Antibody Fv variants against a YolD-like protein

The target is a YolD-like protein from Enterococcus: MTKNEKPKKNLIKLFSNSSYRFISDFLNDSAEKRAQEQANENIFLKLKMAALQNSLVVIQVQDEKDEEKFQTISGWLPKVVTNDSIVIRTQENQLVMLTIDRIKKVTTLSPSGDQESISR

The starting Fv, numbered sequentially along its heavy (H:) and light (L:) chains, is: VH: QVQLVQSGAEVKKPGASVKVSCKAFGYIFPRDSIHWVRQAPGQGLEWVGWILWGNGKTNYAQKFQGRVTMTRDTSISTAYMELSRLRSDDTAVYYCAREDSELFTSDIWGQGTMVTVSS VL: DIQMTQSPSSVSASVGDRVTIACRASESIIYYLNWYQQRPGKAPQLLIYAADRLDSGVPSRFSGSGSGTDFTLTINSLQPEDFATYYCQQGLWYPLTFGGGTKLEIK

Structure prediction before any mutation:
């Protein structure tokens, strides 16, 4: 049994002790919606490249209860990445599902040690 | 290319324990996991759990919690599954499978080990 | 737990036929759906991962589709070696769960 069965982070909902989910808010303003869609595309492309490079990703998501606080999730993505949600496998082999629109910052560390970041 | 070779068939009495081995030929990455899946005669596939190769952490299906122990010895590239307090409905073929950490799926399977539990 | 419902439970078909097998998850698994082929007396063998990606060496007559809860495996131009049982399996939520299987019998 893993030691980290129930994380205390507010952004994580559990169906089991091994899987987690984050859900995004609805957007209503059309100009804000277009900017958010561009930011989502930029994050998606970064994550897709990290997956192809087998890079460790460190992802900051906004806390569900406090928009000024962030939670950090790190791990690896599978080779197949879609443009609306992703799954990260942590070092503890837990699966964490995120919708891309909740992601505020992505940092990648390649196997060669190169580090890159993007923020929205 | 990785190949998984499992130990031979076992016949056990109810209440006993069985330990099945799964030896890997080829490299298993630390982020890969070894899954165990069983198949009762004429039935479908049932997930038992996994062990993470790099650190030995495990995750067991609730049904087996308390009766199953998974271990691995990286020095001889071998994973083990031990099932205790055997019952007749534990009769099955037990498979080990390597989950590729980049594909998130089990792409390499052992040949299976028949475990028969009978009085 | 995620229940995987597979249909049909069996199908008989002739060489050259097109066969479609359905798999439904009790809640969304996005695209984390695998298909396995199990020939009689053999271990399962990965055919398709991530709903529609063929494993290395799998013939192109096999294809997968779907996302969310509804998935299909299609075999175009059925061959004699395709006689087997096919299982879908969700890989997103623990415990990992399999469909009940579809036995494909070749006439």
């Amino acid at each position: 049994m893993t030691k980290n069965e129930k994380p205390k982070k507010n952004l994580i909902k559990l169906f089991s002790n091994s899987s987690y989910r984050f859900i995004s808010d609805f957007l209503n303003d059309s100009a804000e919606k277009r900017a958010q869609e561009q930011a989502n595309e930029n994050i998606f492309l970064k994550l897709k490249m990290a997956a192809l490079q087998n890079s460790l990703v460190v992802i900051q998501v906004q806390d569900e209860k406090d928009e000024e606080k962030f939670q950090t999730i790190s791990g690896w993505l599978p080779k197949v990445v879609t443009n609306d949600s992703i799954v990260i496998r942590t070092q503890e082999n837990q699966l964490v599902m995120l919708t891309i629109d909740r992601i505020k910052k992505v940092t990648t560390l390649s196997p060669s040690g190169d580090q890159e970041s993007i923020s929205r | 290319q990785v190949q998984l070779v499992q130990s031979g068939a076992e016949v056990k009495k109810p209440g006993a324990s069985v330990k099945v081995s799964c030896k890997a030929f080829g490299y298993i990455f630390p982020r890969d996991s070894i899954h165990w899946v069983r198949q009762a005669p004429g039935q479908g596939l049932e997930w038992v759990g996994w062990i993470l190769w790099g650190n030995g952490k495990t995750n067991y299906a609730q049904k087996f919690q308390g009766r199953v122990t998974m271990t691995r010895d990286t020095s001889i590239s071998t994973a083990y599954m031990e099932l205790s307090r055997l019952r007749s409905d534990d009769t099955a073929v037990y498979y080990c499978a390597r989950e590729d950490s980049e594909l998130f799926t089990s792409d390499i399977w052992g040949q299976g080990t028949m475990v028969t539990v009978s009085s | 737990d995620i229940q995987m419902t597979q249909s049909p439970s069996s199908v008989s078909a002739s060489v050259g036929d097109r066969v479609t097998i359905a798999c439904r998850a009790s809640e969304s698994i996005i695209y984390y759906l695998n298909w396995y082929q199990q020939r009689p007396g053999k271990a399962p063998q990965l055919l398709i991962y991530a709903a529609d990606r063929l494993d290395s060496g799998v013939p192109s007559r096999f294809s997968g589709s779907g996302s969310g809860t509804d998935f299909t495996l299609t075999i175009n131009s059925l061959q004699p070696e395709d006689f087997a049982t096919y299982y879908c399996q969700q890989g997103l939520w623990y415990p990992l769960t399999f469909g009940g299987g579809t036995k494909l019998e070749i006439k």

All structures and binding effects here are predicted by computation rather than measured.

Q: Round 1 changes L:tyrosine 32 to glutamine, in CDR-L1, where the ring rests on target Pro78 and Val87. Does this damage the interface?

A: No, it likely benefits binding greatly, and the variant becomes the reference for further mutations. Glutamine keeps only the Val87 contact. H:Phe104 now reaches target Val87 and L:Tyr94 reaches target Leu95, although L:Tyr31 loses a hydrogen bond. A slimmer side chain may let the neighboring loops settle closer.

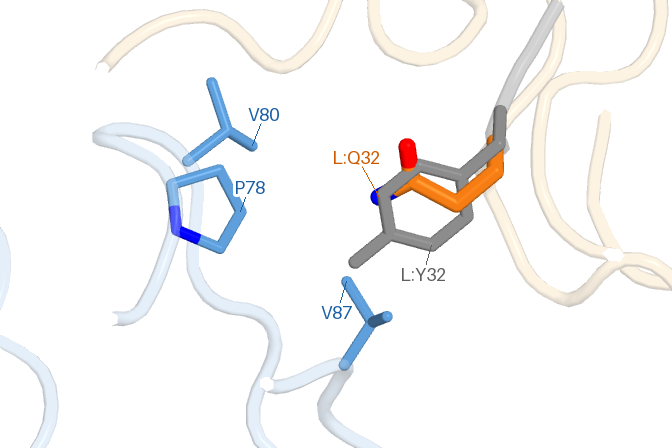
L:tyrosine 32 to glutamine, with the old side chain gray, the new one orange, and target Pro78, Val80 and Val87 blue. These views use one predicted model apiece and draw its polar contacts as dashes; only those that persist from model to model count as bonds in the text.

Q: In round 2, how does H:tryptophan 50 to serine, removing a CDR-H2 ring that lies against target Asn93, change the interaction?

A: Predicted binding hardly changes, and the reference stays. Serine hydrogen-bonds to Asn93 and nearby loop residues gain contacts, while H:Arg31 loses its bond to target Asn54. The gains and losses may cancel.

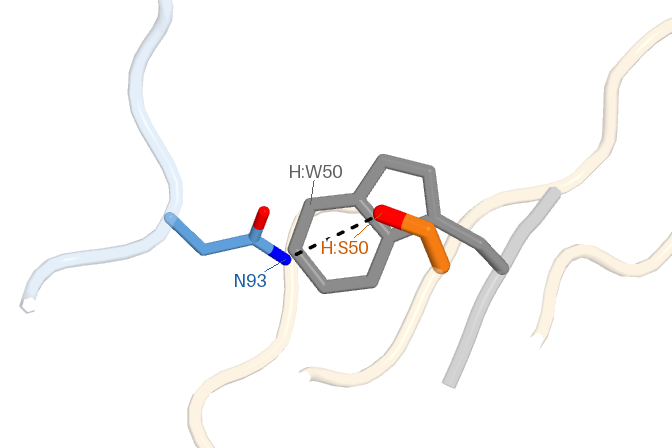
H:tryptophan 50 to serine, beside target Asn93.

Q: Round 3 changes H:phenylalanine 104 to leucine, in CDR-H3, where the ring contacts target Leu77, Pro78, Val87, Arg89 and Leu95. Which binds more tightly, variant or reference?

A: The reference does, by a wide predicted margin. Leucine reaches only Pro78 and Leu95, and L:Tyr94 loses its hydrogen bond to target Arg89. This largely hydrophobic patch seems to need the full breadth of a ring.

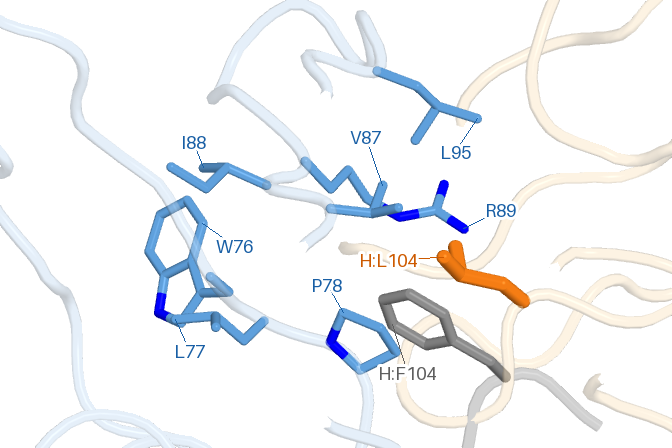
H:phenylalanine 104 to leucine, among target Leu77, Pro78, Val87, Arg89 and Leu95.

Q: Is binding lower or higher in round 4, after L:tyrosine 49 to aspartate, at a framework position that grazes target Val80?

A: Much lower, the prediction says, and no reliable bound arrangement emerges. So slight a contact does not explain the loss. The tyrosine may support the binding loops, or a charge may be costly beside valine.

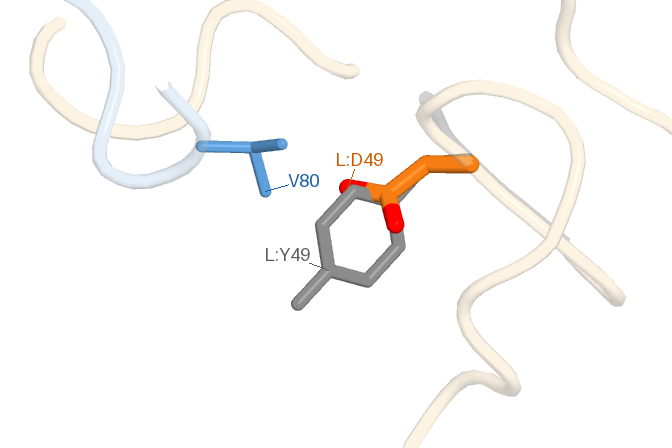
L:tyrosine 49 to aspartate, overlaid on the reference pose near target Val80.

Q: Round 5 changes H:glutamate 102 to histidine. This CDR-H3 glutamate lies against target Asn54 and Lys79, hydrogen-bonding to the first and pairing backbones with the second. How does the variant fare?

A: Likely better than the reference, which it replaces. Histidine keeps the packing and backbone pairing but trades the Asn54 bond for one to the backbone of target Ala51. H:Leu103 also meets target Lys79, and L:Tyr94 bonds to the backbone of target Asn93. A ring that donates a hydrogen bond appears to suit this spot.

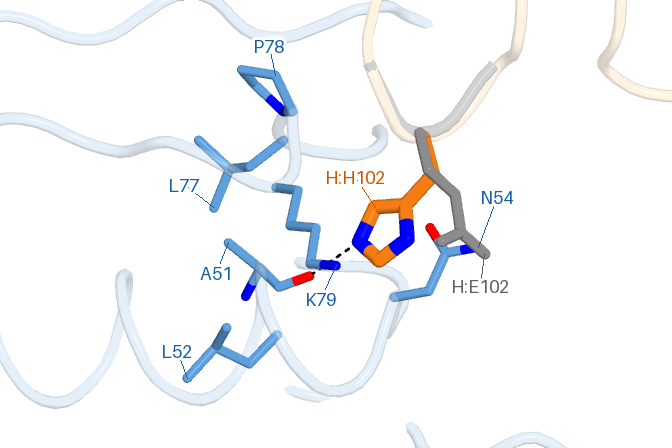
H:glutamate 102 to histidine, with target Ala51, Asn54 and Lys79.

Q: Round 6 combines H:leucine 52 to lysine with L:tyrosine 31 to asparagine. The leucine touches target Asn93, while the tyrosine covers target Val80 and Thr82 and bonds to the Val80 backbone. Would the pair compromise the binder's hold?

A: Yes, likely severely, and the variant cannot be placed with confidence. Either the lost aromatic cover or the new charge could be responsible.

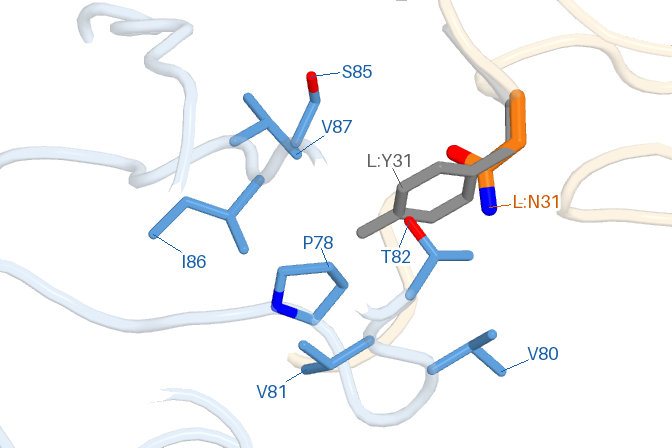
L:tyrosine 31 to asparagine, overlaid on the reference pose near target Val80 and Thr82.

Q: Round 7 pairs H:arginine 31 to tyrosine with H:lysine 57 to leucine. The CDR-H1 arginine bonds to target Asn54 and leans on Trp76, and the CDR-H2 lysine brushes target Glu92. Does this damage the interface?

A: Yes, binding likely suffers badly, with no dependable model of the complex. Arginine has more contacts to lose, but neither mutation is tested alone.

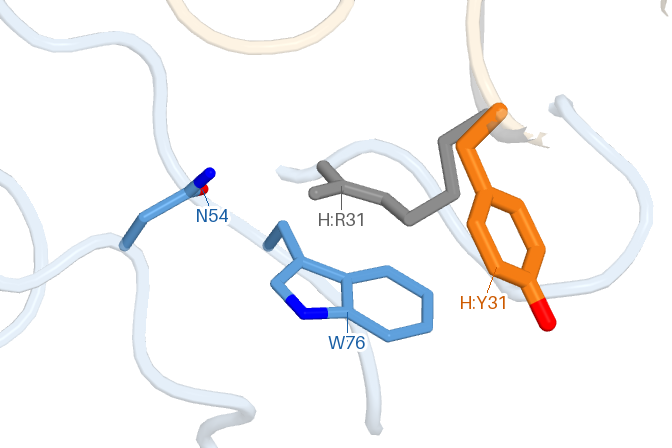
H:arginine 31 to tyrosine, overlaid on the reference pose near target Asn54 and Trp76.

Q: In round 8, how does L:isoleucine 30 to tyrosine change the interaction, given that this CDR-L1 residue sits against target Ser85, Ile86 and Met97?

A: It is predicted to weaken it. Tyrosine retains Ser85 and Met97 but loses Ile86, and L:Tyr94 gives up its bond to target Asn93. A compact, branched side chain probably fits this strand surface better.

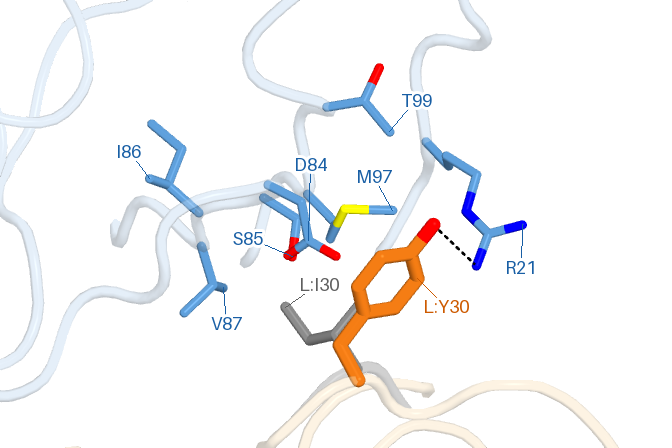
L:isoleucine 30 to tyrosine, with target Ser85, Ile86 and Met97.

Q: Round 9 changes L:tyrosine 94 to histidine. This CDR-L3 tyrosine hydrogen-bonds to target Arg89 and the Asn93 backbone and rests on Leu95. Does the variant or the reference bind more tightly?

A: The reference is expected to, by far. Histidine only skims target Asn93 and Gln94, though H:Ser33 gains a bond to Asn93. The smaller ring is probably too short to replace tyrosine's bonds.

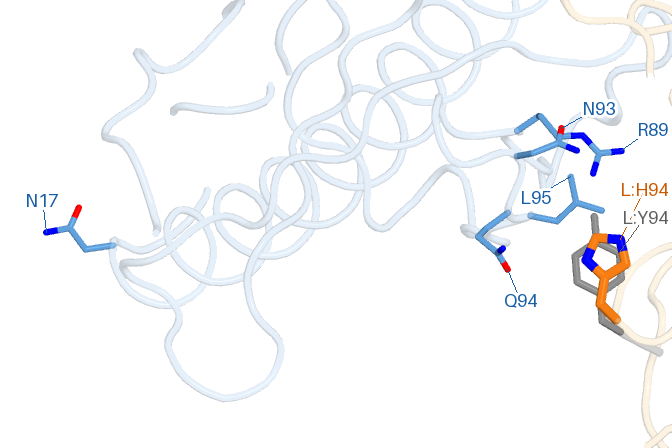
L:tyrosine 94 to histidine, with target Arg89, Asn93, Gln94 and Leu95.

Q: Is binding lower or higher in round 10, after L:glutamine 32 to asparagine, at the contact with target Val87?

A: Far lower, as modelled. One carbon shorter, asparagine scarcely reaches Val87, and L:Ile30, L:Leu92 and L:Tyr94 each lose some packing. With the amide unchanged, length seems to be what matters.

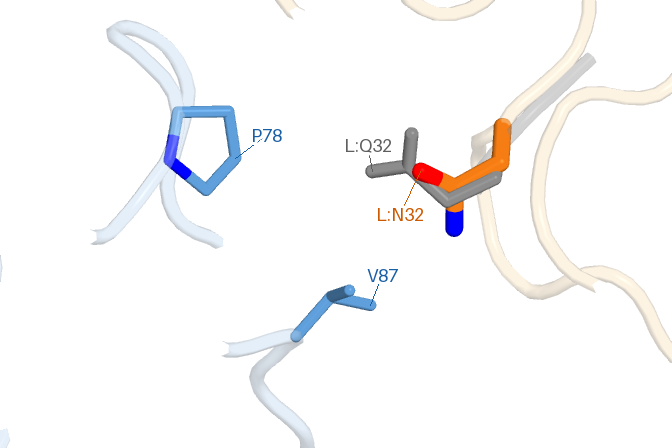
L:glutamine 32 to asparagine, with target Pro78 and Val87.

Q: If the binder carries L:leucine 92 to tryptophan in round 11, where CDR-L3 meets target Val87 and Met97, how does it fare?

A: Likely much worse than the reference. Tryptophan keeps both contacts and adds target Leu95, but L:Ile30 loses target Ser85 and Ile86, and H:His102 loses target Asn54. The added bulk may push other parts of the interface apart.

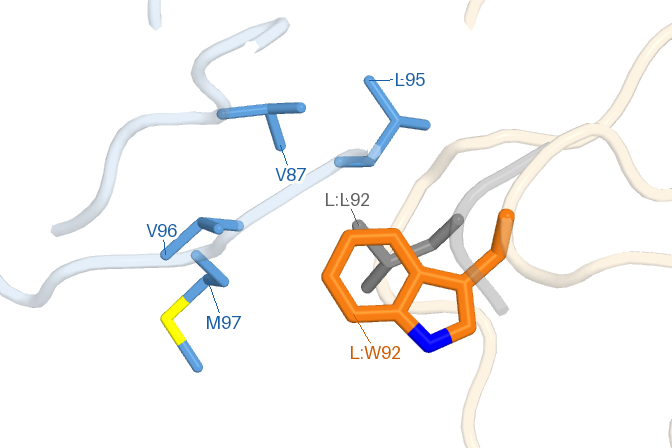
L:leucine 92 to tryptophan, with target Val87, Leu95 and Met97.

Q: Round 12 changes H:glutamate 99 to arginine, where CDR-H3 forms a salt bridge with target Arg89. Would that compromise the hold?

A: Yes, likely to a large degree. The new arginine finds no stable partner, and the binder sits differently on the target. Replacing an attraction with two like charges is the probable cause.

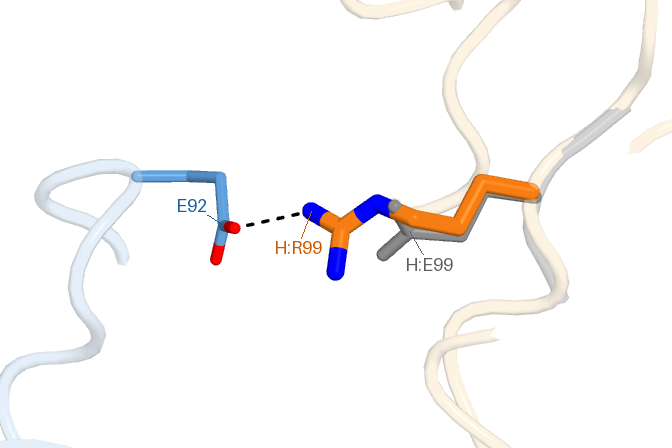
H:glutamate 99 to arginine near target Glu92, with the reference overlaid on the variant's pose.

Q: Round 13 tries L:tyrosine 94 to tryptophan, replacing the ring that bonds to target Arg89 and Asn93 and touches Leu95. Does it damage the interface?

A: Yes, binding likely suffers. Tryptophan keeps the Asn93 backbone bond, but leaves Leu95 and lies against Arg89 without bonding to it. Together with the histidine result, this suggests that both tyrosine's reach and its hydroxyl count.

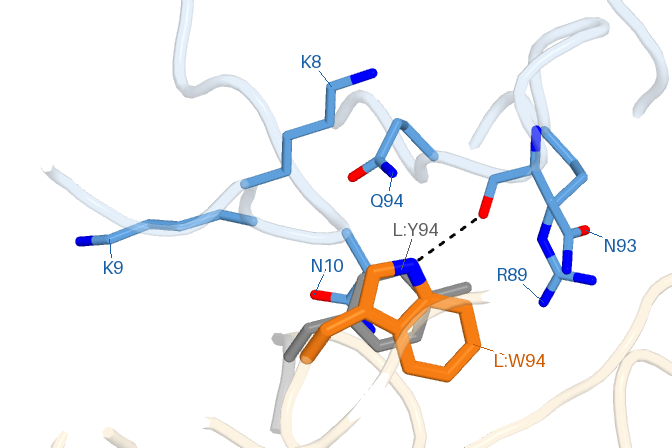
L:tyrosine 94 to tryptophan near target Arg89 and Asn93, with the reference overlaid on the variant's pose.

Q: In round 14, how does H:tryptophan 50 to lysine, at the contact with target Asn93, change the interaction?

A: It is expected to weaken it sharply, and the binder's placement becomes uncertain. Since serine is tolerated here, losing the ring is an unlikely explanation. A long, positively charged side chain may be hard to accommodate.

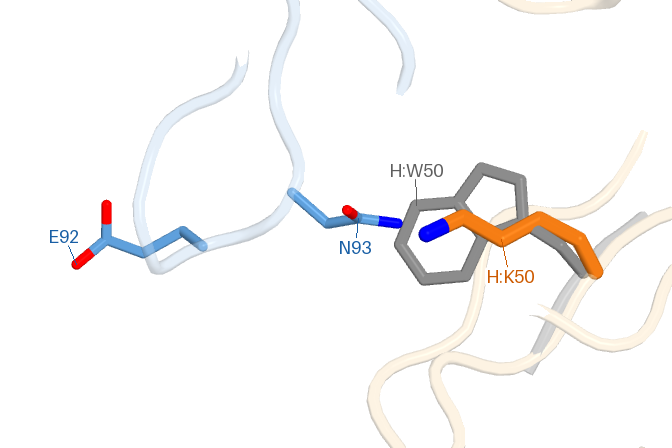
H:tryptophan 50 to lysine, overlaid on the reference pose near target Glu92 and Asn93.

Q: Round 15 changes H:histidine 102 to tyrosine. The histidine touches target Asn54 and Lys79 and bonds to the Ala51 and Lys79 backbones. Which version binds more tightly?

A: Neither; they look equivalent in the prediction, so histidine stays. Tyrosine preserves these contacts and adds target Pro78. Either polar ring seems able to do the job.

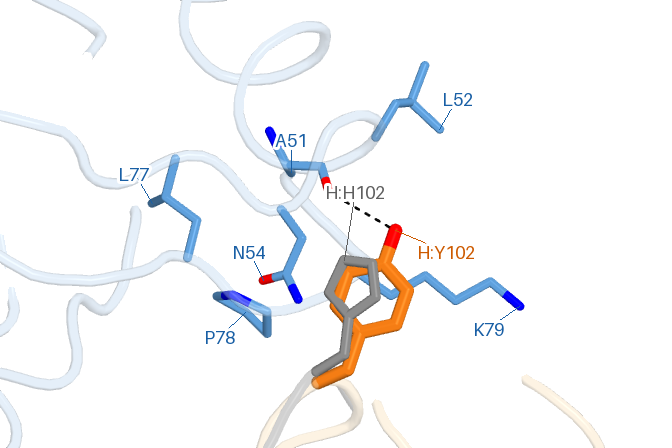
H:histidine 102 to tyrosine, with target Ala51, Asn54, Pro78 and Lys79.

Q: Round 16 joins L:glutamine 32 to methionine with L:arginine 53 to threonine. The glutamine touches target Val87, and the CDR-L2 arginine rests on target Val80. Is binding lower or higher?

A: Predicted binding is higher, and both mutations enter the reference. Methionine stays on Val87, while threonine only grazes Val80. L:Ile30 loses target Ile86 and L:Tyr94 loses its bond to target Asn93, so the contacts do not explain the gain. Methionine offers glutamine's reach in a nonpolar form that may suit valine, but neither mutation can be credited alone.

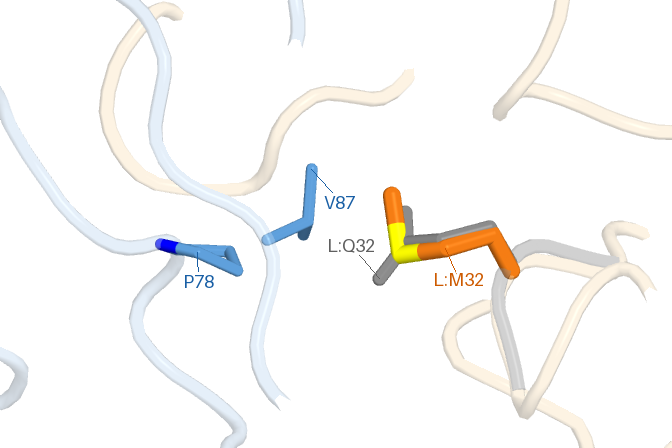
L:glutamine 32 to methionine, with target Pro78 and Val87.

Q: Round 17 combines H:leucine 52 to isoleucine, beside target Asn93, with H:histidine 102 to lysine, where the binder meets target Ala51, Asn54 and Lys79. How does this variant fare?

A: Likely worse than the reference. Isoleucine still touches Asn93. Lysine keeps Asn54 and the backbone pairing, but loses the Ala51 bond and the packing against Lys79. Those losses and a like charge near Lys79 are plausible causes, though isoleucine may contribute.

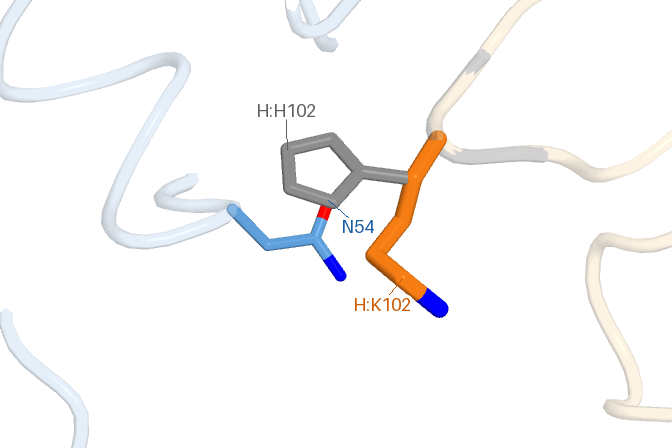
H:histidine 102 to lysine near target Asn54, with the reference overlaid on the variant's pose.

The best design of the series is that of round 16, predicted to bind far better than the start and with a confidently modelled interface. It carries H:glutamate 102 to histidine, L:tyrosine 32 to methionine and L:arginine 53 to threonine.

Its sequence is: VH: QVQLVQSGAEVKKPGASVKVSCKAFGYIFPRDSIHWVRQAPGQGLEWVGWILWGNGKTNYAQKFQGRVTMTRDTSISTAYMELSRLRSDDTAVYYCAREDSHLFTSDIWGQGTMVTVSS VL: DIQMTQSPSSVSASVGDRVTIACRASESIIYMLNWYQQRPGKAPQLLIYAADTLDSGVPSRFSGSGSGTDFTLTINSLQPEDFATYYCQQGLWYPLTFGGGTKLEIK

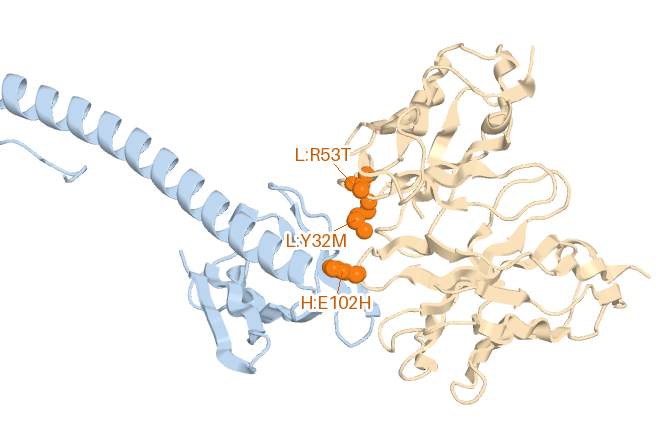
The final complex, with the target pale blue, the binder pale orange and side chains that differ from the start as orange spheres.

Against this target, the predictions favor a broad aromatic ring at H:104 on the patch around target Pro78, Val87 and Leu95, with an acid at H:99 and tyrosine at L:94 holding target Arg89. They favor a hydrogen-bonding ring, histidine or tyrosine, at H:102. Along the target's strands, they prefer a long, slender side chain at L:32 and medium aliphatic ones at L:30 and L:92. L:Tyr49 is worth keeping, as are probably H:Arg31 and L:Tyr31, though those two are changed only in paired mutations.

The predictions disfavor positive charge at H:50 or H:99, aspartate at L:49, bulky rings at L:30, L:32 or L:92, and side chains too short to reach the target from H:104, L:32 or L:94.